# Fitting a minibinder to MarR

An arginine sits between a phenylalanine and a tyrosine, on successive turns of one helix, in the regulatory protein MarR from unclassified Bacillota. This meeting of charge and aromatic rings is part of the site considered here for a 65-residue minibinder.

Target sequence: MERPKHLGARVRVLAQNIKQAFDRKLTALGLTTQQSFVLRYLYEHSEEKVYPKDIEKRFDLTHPTVSGLIQRLEAKDFVVCEPDDDDHRCKRIRMTQKAETCQQEIFRHILSTERILTAGMSPEEVETFLRLLSLANDNLCAELQKEELEQ

Starting binder sequence: MTEEEAEEEALVAAYFFLVVLADDDDDDDDDDEERRLLIKMLIAYFKSVAEEVRSIRRFRRFRSQ

Predicted starting complex, target first:
């Protein structure tokens, strides 16, 4: 009789190792996860004027929470707060070159991680791996839905 | 937004998903507020990226006809 393969534990360990590698990269860049979310938003909207209210709306956050995030980003030289020409009491928020470089480094790390994960696999093996992962997930999701309906 | 940009944002969002939601199942009271904040930010970010990706995939499907 074949032993159980411990698939659930193996998936969890892999996910935690990917997380650990990404956390280490953010730490090396001097970023917390919260700061990274805000910087990513600014990076995606670099062609626009961005104000604290935009961040409040985007993330459904309170003004004090956003004010604190911005202050910490400014203290680390990731953003600059400038008076706005349209409303002299409003401060627009811009990324520094330091922050833009960090966003590029984060994406390069993500691409490198994807390459490392598939190292030693043929293209066919990668496609099979993806299909089998999806199948396993779909099987368990279907079982969970069935259990909810019986309750 | 181009297809490549949308795929980049989807991949970035997936990694942020891992950071926030693949934590140990440790419900430590010391960081509950920070974790709630991170989950809220992730949900907002993920919904926006998912909508952009769906829009591009619908456009691709029409063009492939």
């Amino acid at each position: 009789m074949e032993r159980p393969k411990h698939l659930g534990a193996r998936v969890r360990v892999l996910a935690q190792n990917i997380k650990q590698a990404f956390d280490r990269k953010l730490t090396a860049l001097g970023l917390t996860t919260q700061q990274s979310f805000v910087l990513r938003y600014l990076y995606e909207h670099s062609e626009e004027k961005v104000y604290p209210k935009d961040i409040e709306k985007r993330f459904d956050l309170t003004h004090p929470t956003v004010s604190g995030l911005i202050q910490r980003l400014e203290a680390k030289d990731f953003v600059v707060c400038e008076p706005d020409d349209d409303d002299h009491r409003c401060k627009r928020i811009r990324m520094t070159q330091k922050a833009e470089t960090c966003q590029q480094e984060i994406f390069r790390h993500i691409l490198s991680t994807e390459r490392i994960l598939t190292a030693g696999m043929s293209p066919e093996e990668v496609e099979t791996f993806l299909r089998l992962l999806s199948l396993a997930n779909d099987n368990l999701c279907a079982e969970l839905q069935k259990e909810e309906l019986e309750q | 937004m181009t297809e490549e940009e949308a795929e980049e944002e989807a991949l970035v969002a997936a990694y942020f998903f891992l950071v926030v939601l693949a934590d140990d199942d440790d419900d430590d009271d010391d960081d509950d507020e920070e974790r709630r904040l991170l989950i809220k930010m992730l949900i907002a970010y993920f919904k926006s990226v998912a909508e952009e990706v769906r829009s591009i995939r619908r456009f691709r499907r029409f063009r492939s006809q």

That arginine is the target's Arg40. All structures and effects described here are inferred from computer predictions, and none is measured. Each step makes substitutions in the template, meaning the best design so far.

## The first helix and its surroundings

Is E9D/D25Q likely to make the binder stickier toward the target?

No, predicted binding is about the same, so the starting design remains the template. That design has no reliable placement on MarR. In the variant, binder Asp9 forms a salt bridge with target Arg40 but also lies near the target's negative Glu44, so attraction and repulsion may offset each other. Binder Gln25, in the second helix, makes no lasting contact.

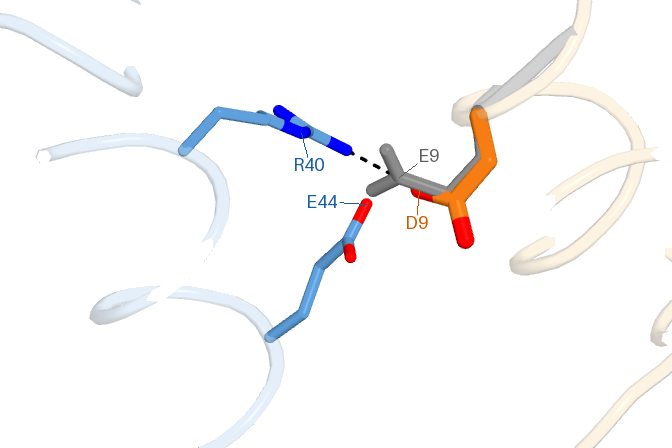
E9D is shown near target Arg40 and Glu44, with the old side chain gray, the new one orange and the target's residues blue. Dashes in these pictures mark polar contacts in a single prediction; a bond that most other predictions lack is treated as absent in the text.

Does F16V/A22I help or harm binding?

It is predicted to harm it. The binder's first helix trades an aromatic ring for a small branched side chain, while the following loop gains bulk. Neither version settles convincingly on the target, so contacts cannot explain the decline.

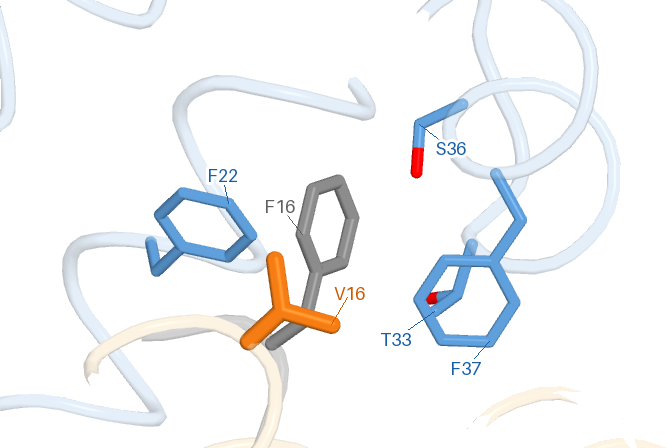
F16V is shown with target Phe22, Thr33, Ser36 and Phe37.

Does K40R/L42M favor or disfavor binding?

In the prediction it does neither, and the template stays. Both substitutions in the binder's third helix are conservative, keeping a positive charge at position 40 and a nonpolar chain at 42. The binder's placement remains uncertain.

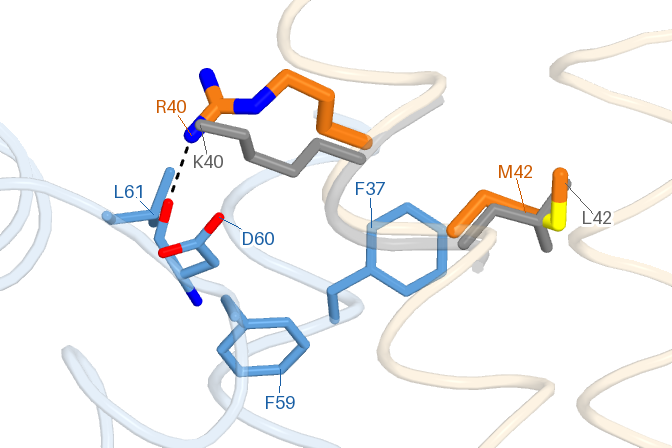
K40R/L42M is shown with target Phe37, Phe59, Asp60 and Leu61.

Is V19R/D25Y beneficial, detrimental or neutral?

Detrimental, by prediction. The binder's first helix gains a long, charged side chain in place of a nonpolar one, and its second loses an acid. Charge may suit position 19 poorly, but there is no dependable complex in which to check this.

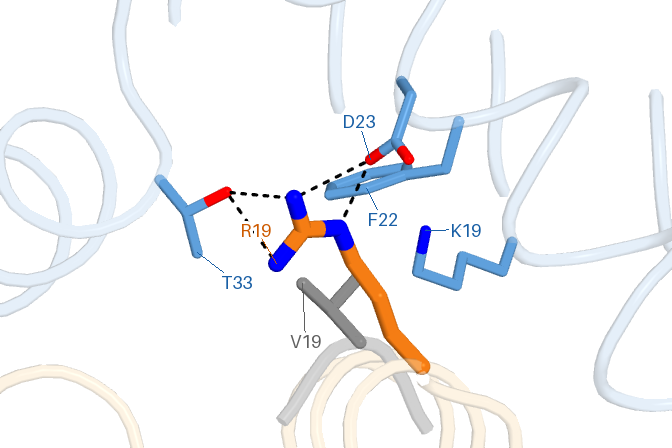
V19R is shown with target Lys19, Phe22, Asp23 and Thr33.

Is E9Y/F16P likely to make the binder stickier?

No, it is expected to be less sticky. Again the binder has no clear position on MarR. Proline lacks the backbone hydrogen bond donor that a helix relies on, so binder Pro16 may distort the first helix, though the new tyrosine could also contribute.

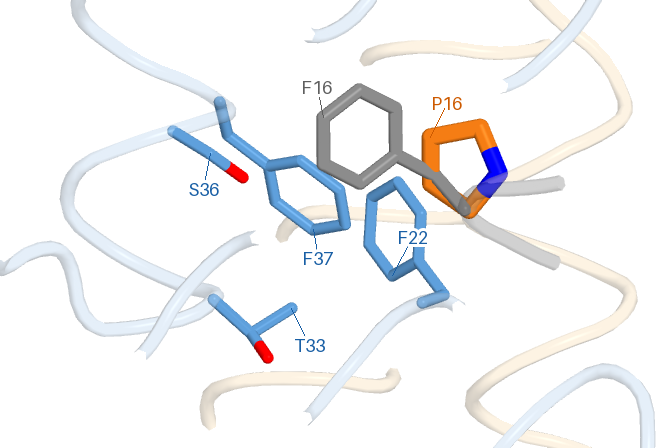
F16P is shown with target Phe22, Thr33, Ser36 and Phe37.

Put plainly, does E9M/A44G help or harm?

It helps predicted binding, and this variant becomes the template. The binder now takes a defined position. Its Met9 rests against target Glu44, while its Gly44, in the third helix, only grazes target Arg58 and Phe59. Replacing an acid beside Glu44 plausibly relieves repulsion, and glycine may let the third helix approach more closely. The two effects cannot be separated.

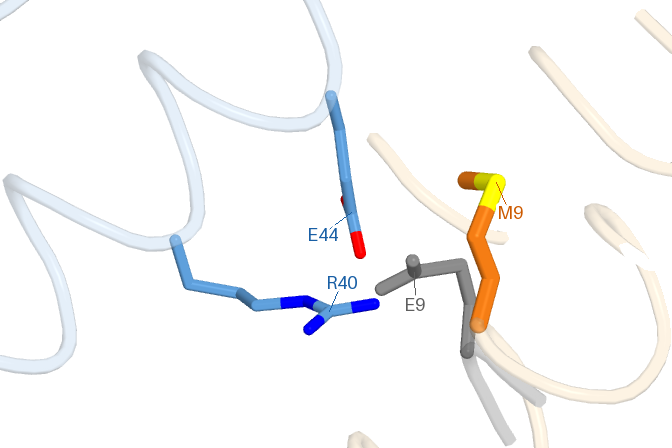
E9M is shown with target Arg40 and Glu44.

## The surface around target Phe22, Arg40 and Ile110

Does Y15H/K47R favor or disfavor binding?

It disfavors binding in the model. Binder Tyr15 nestles among target Ile18, Phe22, Ile110, Thr113 and Glu114, and forms a hydrogen bond with Glu114. The smaller histidine keeps only Phe22 and Ile110 and loses that bond. Binder position 47 merely brushes target Arg58 with either side chain, so the missing tyrosine is the likelier cause.

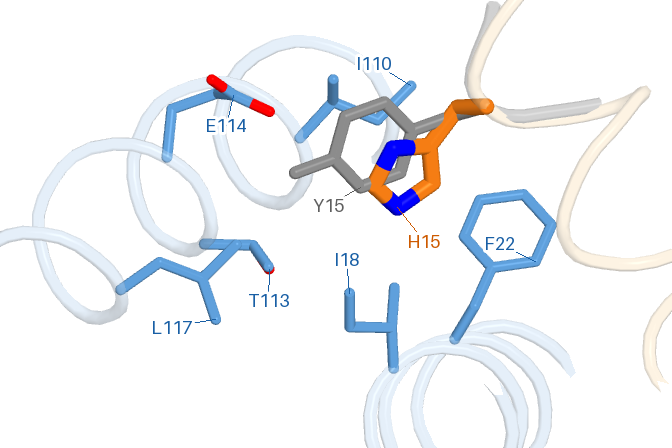
Y15H is shown with target Ile18, Phe22, Ile110, Thr113, Glu114 and Leu117.

Would E8D/V20L/D23Y count as beneficial, detrimental or neutral?

It is predicted to be detrimental. In the template, binder Glu8 forms a salt bridge with target Arg40 and leans on target Phe107. Binder Val20 meets target Phe37, and binder Asp23 lies against target Lys19. The variant can no longer be placed reliably. A shorter acid may struggle to reach the arginine, or the larger side chains may crowd their neighbors.

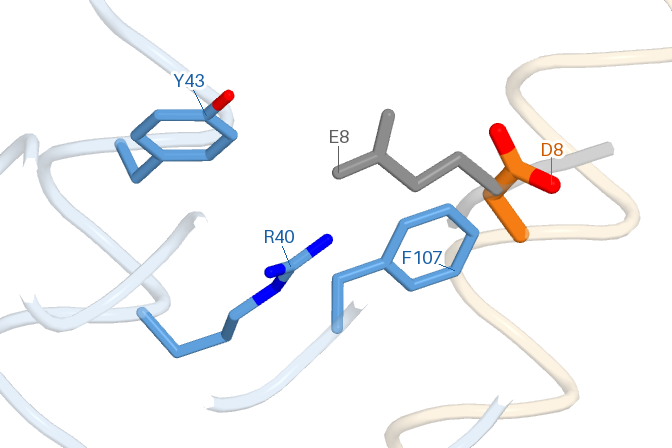
E8D is shown with target Arg40, Tyr43 and Phe107.

Is the binder likely to stick better with E8V/V49Y?

No, its predicted hold weakens and its position becomes uncertain. Valine cannot replace the salt bridge from binder Glu8 to target Arg40. Tyrosine also adds bulk where binder Val49 only skims target Glu44. Both replacements of Glu8 fare poorly, which suggests that its length and charge matter, although neither is tested alone.

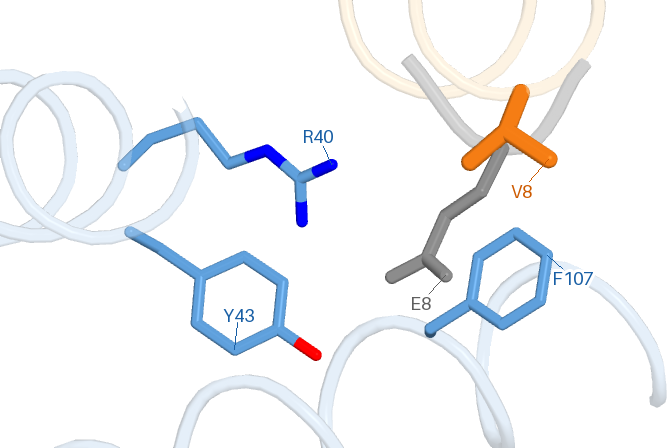
E8V is shown with target Arg40, Tyr43 and Phe107.

Is binding helped or harmed by L11F/L18F/K40F?

The prediction is that it is badly harmed. Binder Leu11 originally fits against target Phe107 and Ile110, binder Leu18 meets target Ile18, and binder Lys40 pairs with target Asp60. With phenylalanines in their place, no clear binding arrangement survives. The rigid rings may be too bulky for the leucine sites, and the one at position 40 removes the charge needed for a salt bridge.

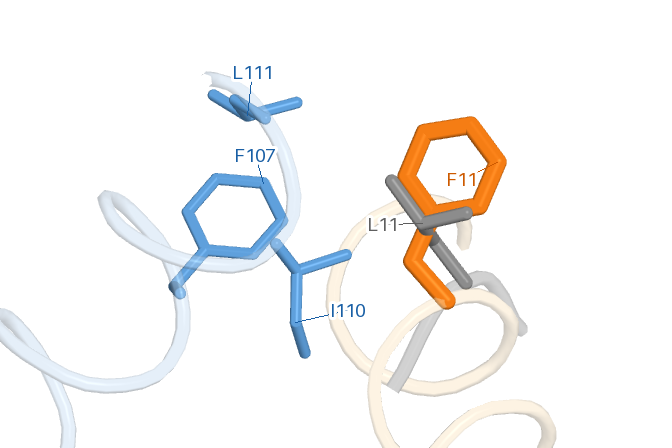
L11F is shown with target Phe107, Ile110 and Leu111.

Does Y15A/L18M work for or against binding?

It works strongly against predicted binding, leaving no trustworthy placement. Alanine strips binder position 15 of the ring that covers the target's nonpolar patch and the hydroxyl that can bond to target Glu114. Methionine keeps binder position 18 nonpolar beside target Ile18. Given the histidine result, losing Tyr15 is probably the main cost.

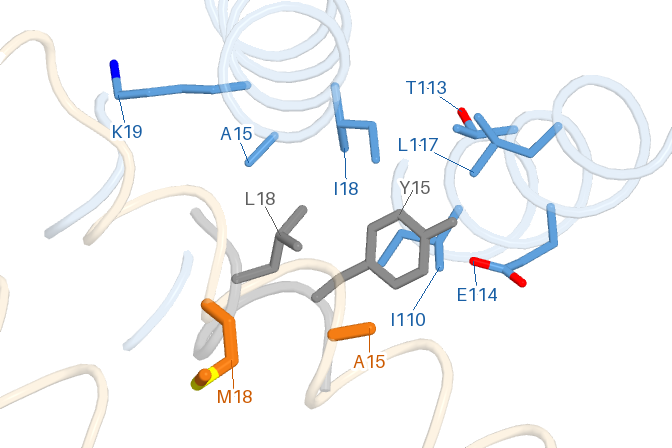
Y15A/L18M is shown with target Ala15, Ile18, Lys19, Ile110, Thr113 and Glu114.

## The first helix from target Glu44 to Lys19

Which describes M9L/L18D: beneficial, detrimental or neutral?

Strongly detrimental, as computed. The template sets binder Met9 against target Glu44 and binder Leu18 against target Ile18, whereas the variant has no settled position. Pressing a charged aspartate against isoleucine would cost it favorable contact with water, which may explain the drop. The branched leucine at position 9 could also fit less well.

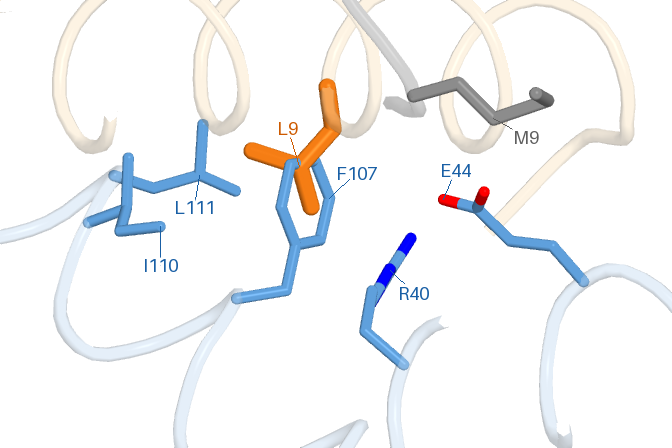
M9L is shown with the variant laid onto the earlier design's pose, alongside target Arg40, Glu44, Phe107, Ile110 and Leu111.

Is E5R/L18I likely to give a stickier binder?

Yes, it is predicted to be stickier, and both substitutions enter the template. Binder Glu5 has no consistent partner, but Arg5 forms a hydrogen bond with the backbone of target Glu44, where a positive charge should also be welcome. Binder Ile18 keeps the contact with target Ile18 and adds target Lys19. Elsewhere, binder Phe16 gains target Thr33, while binder Asp23 parts from Lys19. Either substitution could account for the gain.

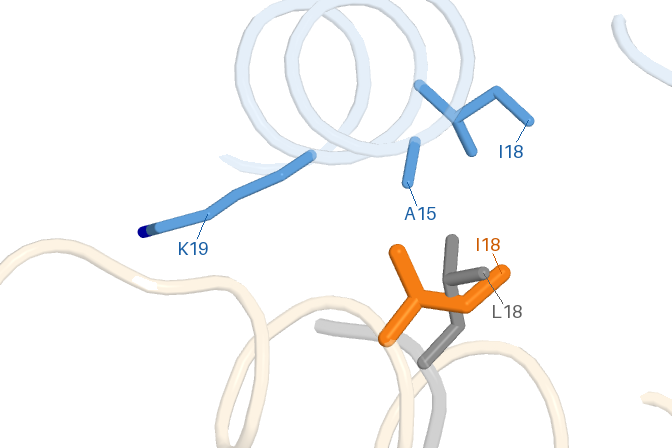
L18I is shown with target Ala15, Ile18 and Lys19.

Does M9V/I18F help the binder or harm it?

It greatly harms predicted binding. Binder Val9 still meets target Glu44, while binder Phe18 keeps target Ile18 but exchanges target Lys19 for Ala15. Binder Val12 also loses target Phe107, and binder Phe16 loses target Thr33. These losses lie between the substituted positions, suggesting that the bulky ring, the shorter valine or both shift the first helix.

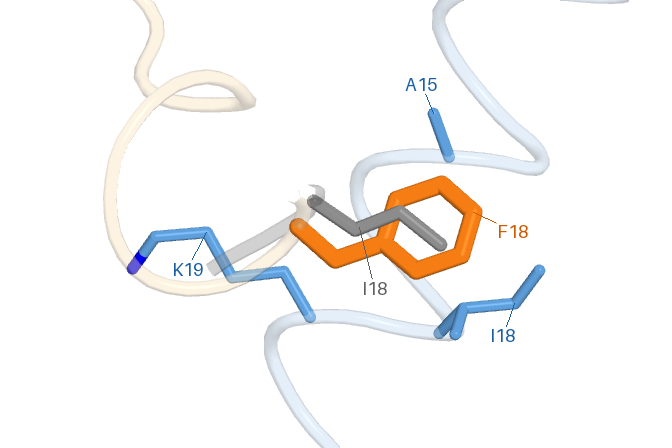
I18F is shown with target Ala15, Ile18 and Lys19.

## The middle of the interface and the adjoining loop

Is binding favored or disfavored by V19L/L38N?

It is favored in the prediction, and the pair is carried forward. Binder Val19 touches only target Phe22, whereas the longer leucine also reaches target Asp23 and Thr33. In the third helix, binder Leu38 lies against target Thr33, Gln34 and Phe37. Asparagine keeps Thr33, gives up Phe37 and forms a hydrogen bond with Gln34. Binder Phe16 loses its contact with Thr33, so that contact appears dispensable. Fuller packing, the new polar bond or both may bring the improvement.

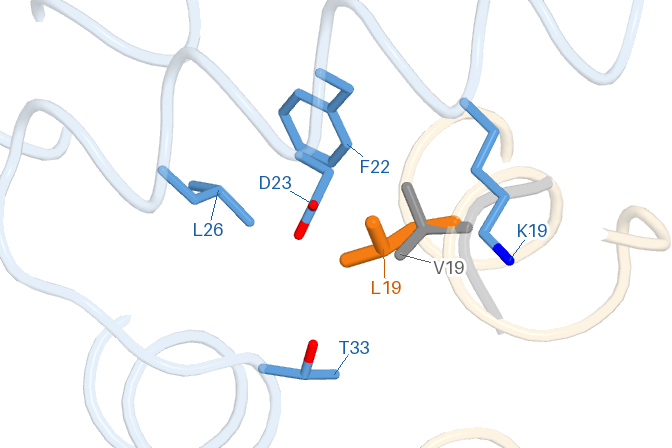
V19L is shown with target Lys19, Phe22, Asp23, Leu26 and Thr33.

Is V12L/Y15W best called beneficial, detrimental or neutral?

Neutral in predicted binding, so the template is unchanged. Binder Leu12 meets target Arg40, Phe107 and Ile110, just as valine does. Binder Trp15 keeps all of tyrosine's partners, including the hydrogen bond to target Glu114, which suggests that a large ring with a donor is what this site needs.

Smaller adjustments bring no net gain. Binder Arg5 settles against target Glu44, binder Leu11 meets target Phe107, and binder Ser48 switches from packing to hydrogen bonding with target Arg58.

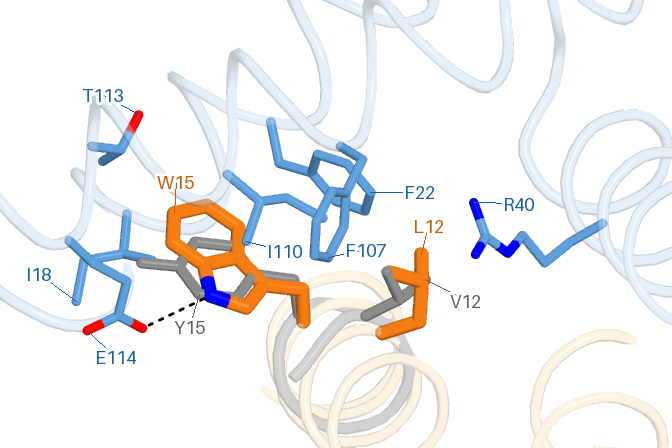
V12L/Y15W is shown with target Ile18, Phe22, Arg40, Phe107, Ile110, Thr113 and Glu114.

Is A22V/D30L/I56F likely to make the binder stickier?

Yes, it is expected to be stickier, and it becomes the template. In the binder's loop, Val22 keeps alanine's contacts with target Ala15 and Lys19, including a backbone hydrogen bond to the lysine, and adds target Gln16. Binder Asp24 now lies against Lys19 and binder Asp27 forms a salt bridge with it, while binder Asp25 loses its bridge to target Arg12. Valine offers the most direct explanation, but binder Leu30 and Phe56, which like their predecessors have no steady target partner, may act indirectly.

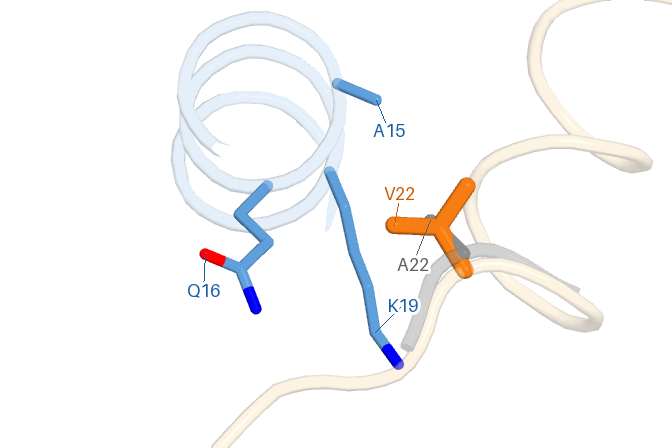
A22V is shown with target Ala15, Gln16 and Lys19.

## The whole interface

The best design carries E5R/E9M/L18I/V19L/A22V/D30L/L38N/A44G/I56F. It is predicted to bind far better than the starting design, with a confidently modelled interface.

Final binder sequence: MTEERAEEMALVAAYFFILVLVDDDDDDDLDDEERRLNIKMLIGYFKSVAEEVRSFRRFRRFRSQ

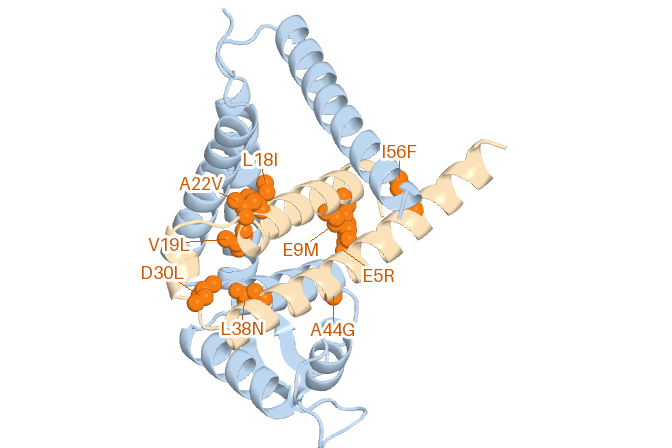
The final complex is shown with the target pale blue, the binder pale orange and the side chains that differ from the start as orange spheres.

The predictions favor a first helix with a closely fitted nonpolar face. At its center, binder position 15 calls for a large ring with a hydrogen bond donor, tyrosine or tryptophan, to cover target Ile18, Phe22 and Ile110 and reach Glu114. Around it, the favored binder has Phe16 and aliphatic side chains at 11, 12, 18, 19 and 20, followed by valine at loop position 22.

Its third helix covers target Phe37 with Met41, Leu42 and Tyr45, although that patch is less explored. Polar partners complete the fit: binder Glu8 with target Arg40, binder Asn38 with target Gln34, binder Lys40 with target Asp60, and binder Asp24 and Asp27 with target Lys19. Near target Glu44, the predictions lean toward arginine at binder position 5 and methionine at 9 over acids.

Because every step combines substitutions, the cautions are inferences. The predictions favor binders that avoid shrinking position 15, putting valine or proline at 16, shortening or neutralizing Glu8, placing phenylalanine at 11 or 18, or introducing charge at 18 or 19.